The target is the polyhydroxyalkanoic acid system protein from Spongiibacteraceae.

Target sequence: MANIQITHDYTMPADELKAKIDELAAEMAGRYQLQCTWSADNCMKFQRSGASGEIRINDGHLALSLKLGMMLGAFKSTIEKDMKKFLIDTIR

Starting minibinder: SEEELDEEIKEIIRKIKEEAETELEISLFFADIMKKLFAQEKKEAEEKGEELTEIELFERAFNRLLRKFGGLLSEEEKKILERYREKVLAAN

Folding the sequences together gives this model.
């Protein structure tokens, strides 16, 4: 089973951050067919057959995790690179 | 039943042809098919008292996909499926 774990720092206000996370969610849904749902003020969950994970917000820090089952583990490097690029490009 | 499973898989193949635009999208649909066939192969192995590794179950599921549904796939789709298989095996 393959795992992606990314940490990322940010300085923007919480409202702006959540809007950027909504943008990431739209990208994830369109490209990887993930369903993305806010489960709490500080947590977005990702889900599809064969993959699950979350983004958690902690005072200036994001922690992104995604577990990939056997059938999707082949895409770990691609998904991880895409997520890192989005975070670097859009969340400061 | 096996007949219900076969119809579910044919429906996913129809979606590959009608909805998928990229190799990634096609591969994600194949991952969905492989998850279903893997579960079937696992069930059958358990009924026979066989202890198979996940790789062995994957290989059986892949062979079943080609044997039963390969005639429904274009040559390009089969090439994408082979690349998907190689990526899964390399990741495990």
């Amino acid at each position: 089973m393959a795992n992606i774990q990314i940490t990322h720092d940010y300085t923007m206000p919480a409202d702006e951050l959540k809007a950027k996370i909504d943008e990431l969610a739209a990208e994830m849904a369109g490209r990887y067919q993930l369903q993305c749902t806010w489960s709490a003020d500080n947590c977005m969950k990702f889900q599809r057959s064969g993959a699950s994970g979350e983004i958690r917000i902690n005072d200036g820090h994001l922690a992104l995790s995604l577990k990939l089952g056997m059938m999707l583990g082949a895409f770990k490097s691609t998904i991880e690179k895409d997520m890192k690029k989005f975070l670097i490009d859009t969340i400061r | 039943s096996e007949e219900e499973l076969d119809e579910e898989i044919k429906e996913i193949i129809r979606k590959i042809k009608e909805e998928a635009e990229t190799e990634l999208e096609i591969s994600l649909f194949f991952a969905d098919i492989m998850k279903k066939l893997f579960a079937q192969e696992k069930k059958e192995a358990e009924e026979k008292g066989e202890e198979l590794t996940e790789i062995e179950l994957f290989e059986r599921a892949f062979n079943r996909l080609l044997r039963k549904f390969g005639g429904l796939l274009s040559e390009e789709e089969k090439k994408i499926l082979e690349r998907y298989r190689e990526k899964v095996l390399a990741a495990n």

Every structure described here, and every gain, loss or tie, was computed rather than measured.

The first step, A91I, left the score about level, so the starting design remained the parent sequence. In the binder's fourth helix, Ala91 had only grazed the target's Gly73 and Ala74. The larger isoleucine rested against Gly73, but that contact brought no evident benefit.

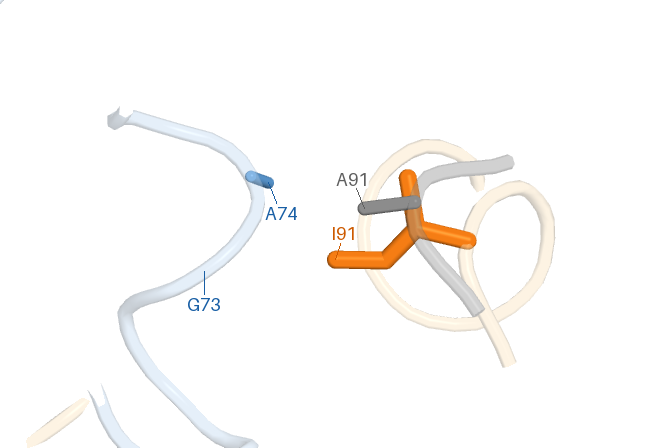
A91I beside target Gly73 and Ala74, with the old side chain gray, the new one orange and target residues blue. In every panel, a dashed line is a polar contact in that particular model; the text follows the consensus of the predictions, so the two can differ.

K35R, in the second helix, was superior by the score and became the parent sequence. Lys35 had hydrogen-bonded to the target's Ser49, whereas arginine lay against Ser49, Gly50 and Met71. The binder's Met34 also reached Met71, although its Glu54 lost touch with target Met70. With the positive charge unchanged, broader packing across these two target loops was the likely advantage.

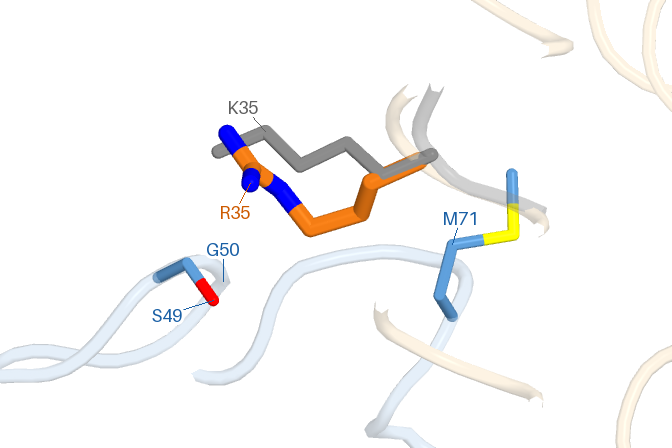
K35R with target Ser49, Gly50 and Met71.

Pairing S27V with V88I gave a design inferior by the score, and neither was kept. Val27 touched the target's Phe75 as serine had, while Ile88, in the fourth helix, traded target Met70 for Met71. Despite some new contacts elsewhere, the binder's Leu24 and Leu28 both lost Phe75, and its Asn92 lost Met70. Poorer coverage of these hydrophobic side chains may explain the decline, which could not be assigned to either mutation alone.

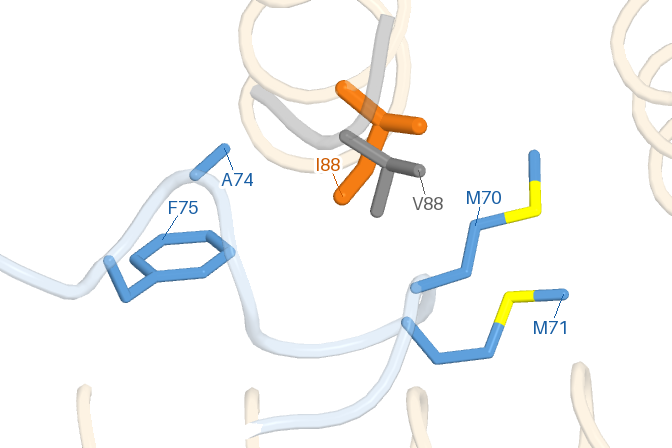
V88I with target Met70, Met71, Ala74 and Phe75.

The next step combined L28M and D32E in the second helix. The pair was superior by the score and was carried forward. Leu28 had contacted the target's Tyr32 and Phe75; the longer, more flexible methionine added Gln33 and Leu72, and its backbone hydrogen-bonded to target Arg48. The binder's Asp32 had formed a salt bridge with Arg48 and a hydrogen bond with Ser49, but Glu32 merely brushed Gln33 and Arg48.

Elsewhere, binder Phe29 met Gln33, Ala91 met Ala74, and Arg35 gained a hydrogen bond to Ser49. The wider packing plausibly outweighed the lost salt bridge, though the two mutations were never tested separately.

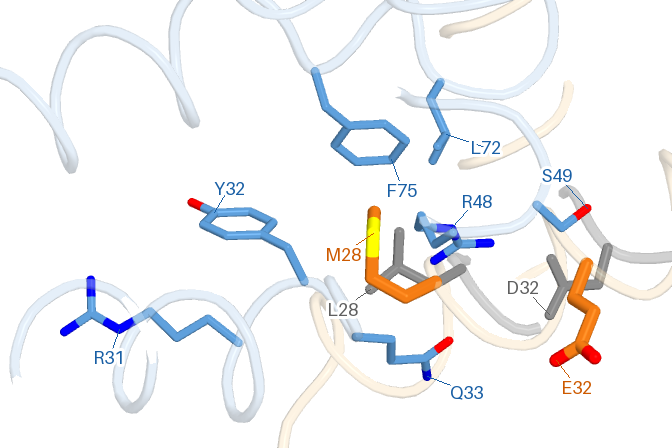
L28M and D32E with target Arg31, Tyr32, Gln33, Arg48, Ser49, Leu72 and Phe75.

With R35I, the design was far superior by the score, making it the new parent sequence. Isoleucine gave up arginine's hydrogen bond to target Ser49 and its contact with Gly50, yet still sat against Ser49 and Met71. A compact hydrocarbon probably suited the nonpolar Met71 better than a charged group, which is costly to remove from water. It also removed a positive charge near the target's Arg48. The shorter contact list alone would not have suggested so large a gain.

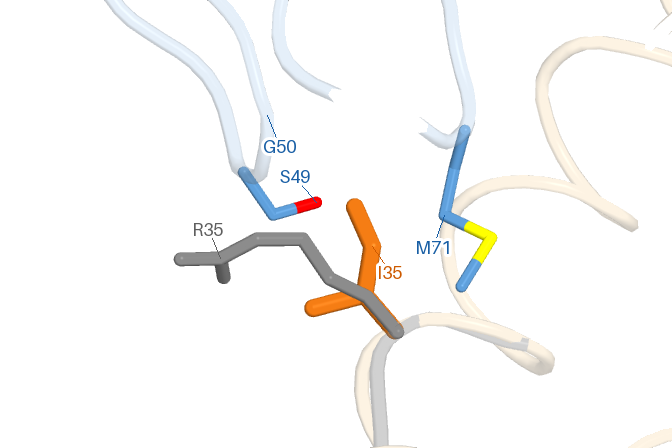
R35I with target Ser49, Gly50 and Met71.

L24F proved inferior by the score and was dropped. In the second helix, Leu24 had nestled against the target's Arg31, Tyr32 and Phe75. Phenylalanine kept those partners and added Thr78 and Ile79, but the binder's Met28 lost Tyr32. The rigid ring may have extended its own reach at the expense of its neighbor's fit.

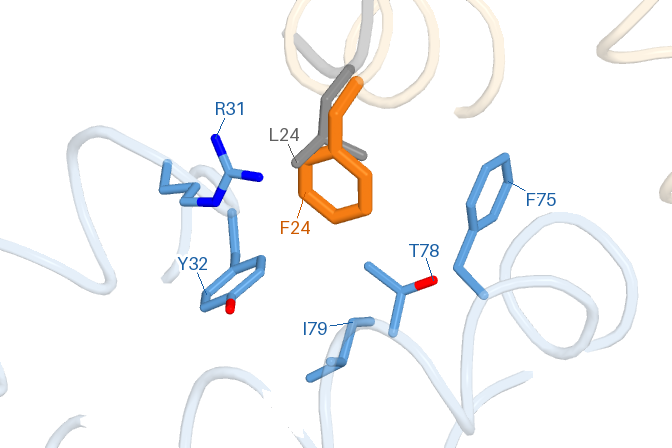
L24F with target Arg31, Tyr32, Phe75, Thr78 and Ile79.

A91S tied with the parent sequence, which was retained. Serine contacted the target's Ala74 just as alanine had, and its hydroxyl gained no hydrogen bond to the target. Together with the earlier isoleucine, this suggested a tolerant position.

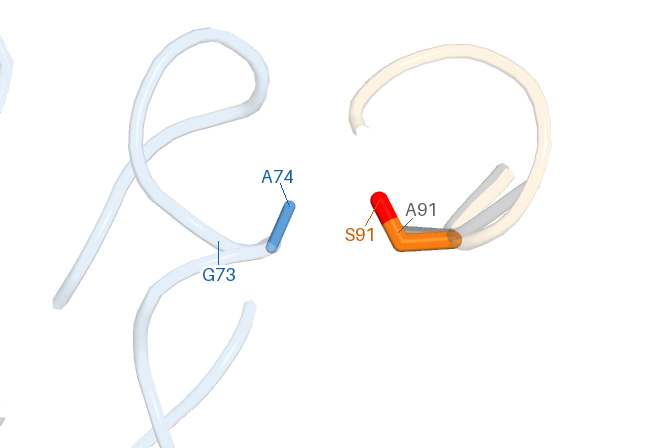
A91S with target Gly73 and Ala74.

The step joining F29L and I35W was inferior by the score, so both were discarded. Leu29 preserved phenylalanine's contact with the target's Gln33. Trp35 lay on Ser49 and Gly50 but missed Met71, which isoleucine had reached. The binder's Met34 also lost Met71, and its Met28 lost Gln33. The bulky indole may have disturbed the packing around Met71, although a contribution from F29L could not be excluded.

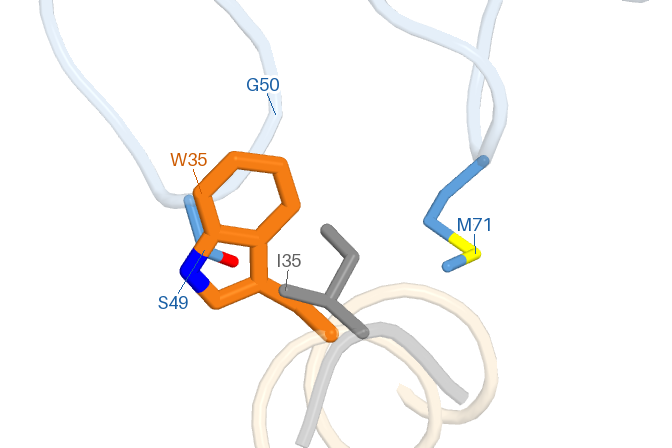
I35W with target Ser49, Gly50 and Met71.

I9L made no appreciable difference and was not adopted. This position in the first helix had no lasting contact with the target as either isoleucine or leucine, so the exchange of similar hydrophobic residues had little to act on.

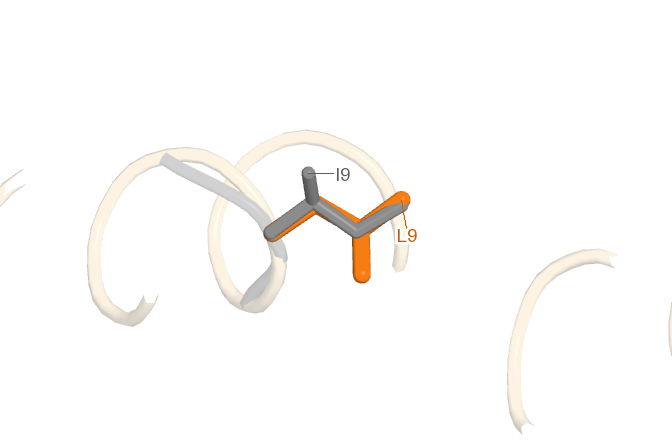
I9L, with no target residue near enough to be drawn.

E25D was likewise neutral by the score, and the parent sequence stood. Glu25, in the second helix, had skimmed the target's Gly30, Arg31 and Gln33; the shorter aspartate kept the charge and skimmed only Arg31 and Gln33. A contact between binder Glu54 and target Met70, present again in the parent sequence, disappeared without evident cost.

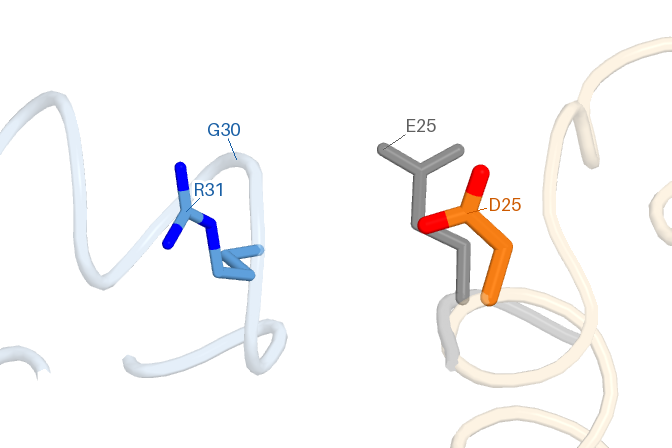
E25D with target Gly30 and Arg31.

Together, M34Q and E54D scored about the same as the parent sequence and were set aside. Met34 had leaned on the target's Met71, which the polar glutamine scarcely reached. In the third helix, Asp54 maintained glutamate's contact with target Met70. Unless the two effects cancelled, close packing from position 34 was dispensable.

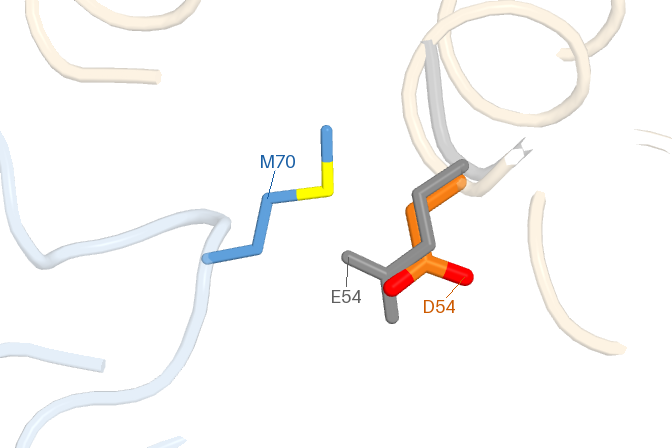
E54D with target Met70.

L24M with F29H produced another tie, leaving the parent sequence in place. Met24 held on to the target's Tyr32 and Phe75 and exchanged Arg31 for Thr78. His29 stayed against target Gln33, as phenylalanine had, and added a hydrogen bond to it. Such bonds often gain little because they replace bonds to water, which may have been the case here.

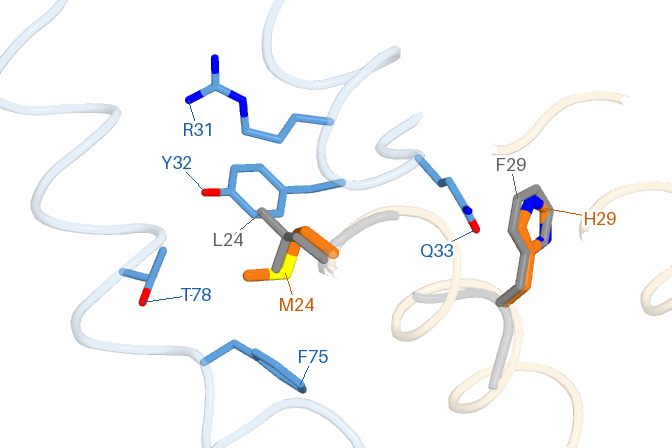
L24M and F29H with target Arg31, Tyr32, Gln33, Phe75 and Thr78.

For M34L, the score was essentially unchanged, and methionine was kept. Leucine took over the contact with the target's Met71, one nonpolar side chain apparently serving as well as the other.

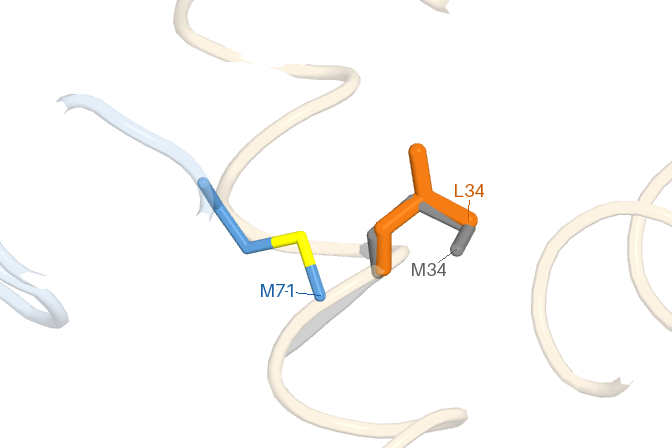
M34L with target Met71.

A20G had no notable effect and was not carried forward. Glycine allows more backbone freedom than alanine, but neither residue made steady contact with the target from this binder loop.

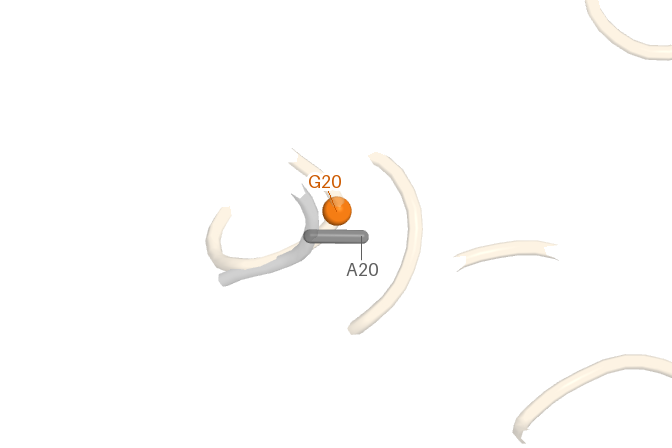
A20G, with no target residue close enough to appear.

Introducing M28W and A31Y made the design far inferior by the score, and it was rejected. Trp28 still met the target's Tyr32, Leu72 and Phe75, but lacked methionine's contact with Gln33 and the backbone hydrogen bond to Arg48. Binder Ala31 had fitted against target Met71 and Leu72, and tyrosine added Phe75.

The changes spread further: binder Leu24 lost target Arg31 and Tyr32, and Phe29 lost Gln33, while Ile55 gained Met70 and both Tyr84 and Lys87 gained Ala74. Two large rings in the middle of the second helix probably forced the binder into a different seating, though their individual effects were not resolved.

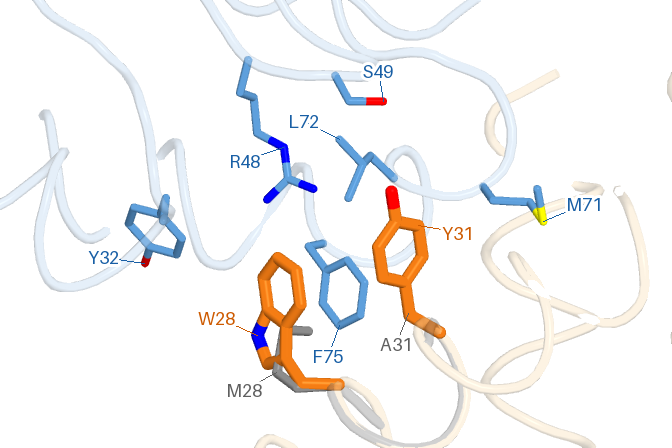
M28W and A31Y with target Tyr32, Arg48, Ser49, Met71, Leu72 and Phe75, the old binder overlaid on the new pose.

E25Q was about equal to the parent sequence by the score and did not replace it. Where glutamate had made only glancing contacts, glutamine hydrogen-bonded to the backbone of the target's Gly30. The binder's Leu24 meanwhile lost target Arg31. As with aspartate, position 25 appeared to have little influence.

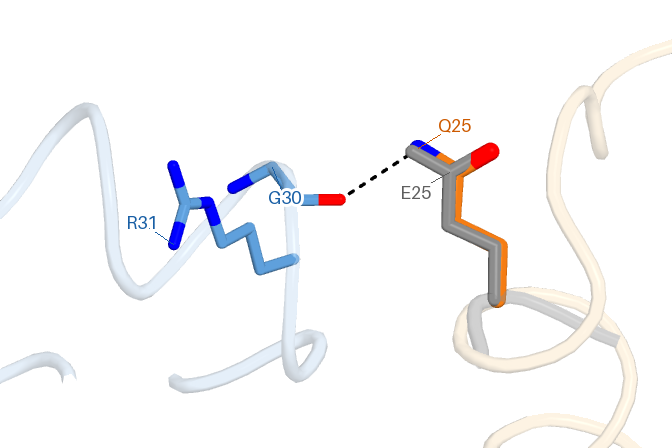
E25Q with target Gly30 and Arg31.

The best design overall carried L28M, D32E and K35I, the last reached by way of arginine. It was far superior to the starting design by the score, and its interface was predicted with confidence.

Final minibinder: SEEELDEEIKEIIRKIKEEAETELEISMFFAEIMIKLFAQEKKEAEEKGEELTEIELFERAFNRLLRKFGGLLSEEEKKILERYREKVLAAN

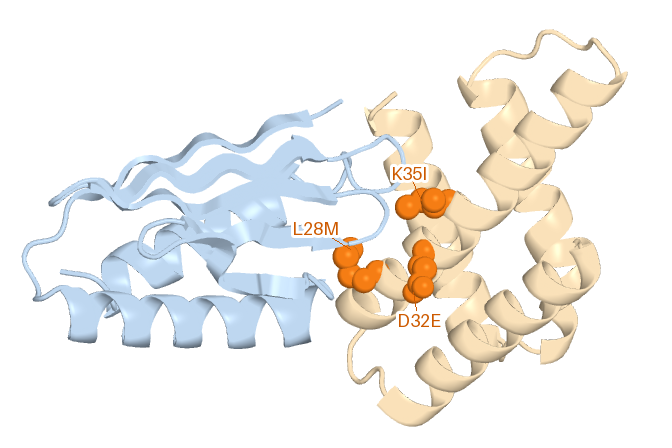
The final complex, with the target pale blue, the binder pale orange and side chains that differ from the start shown as orange spheres.

Overall, the predictions favored close, mainly hydrophobic packing around the target's Tyr32, Met70, Met71, Leu72 and Phe75. The binder's second helix supplied much of it, with leucine or methionine at 24, flexible methionine at 28, small alanine at 31 and compact isoleucine at 35. The clearest single gain came from that isoleucine, which was preferred beside Ser49 and Met71 to the charged residues tried. Binder Phe38, Phe58 and Tyr84 supplied aromatic contacts with Met71, and Tyr84 also bonded to its backbone and touched Phe75, but these positions were never varied.

The predictions argued against adding aromatic bulk at binder position 24 and, on the evidence of paired mutations, at 28, 31 and 35. They also disfavored valine at 27 combined with isoleucine at 88. The salt bridge to target Arg48 was not needed in the best design, new hydrogen bonds from 25 or 29 brought no visible gain, and positions 34 and 91 tolerated varied side chains. What the target appeared to want was moderately sized nonpolar residues that covered its hydrophobic patch without displacing their neighbors.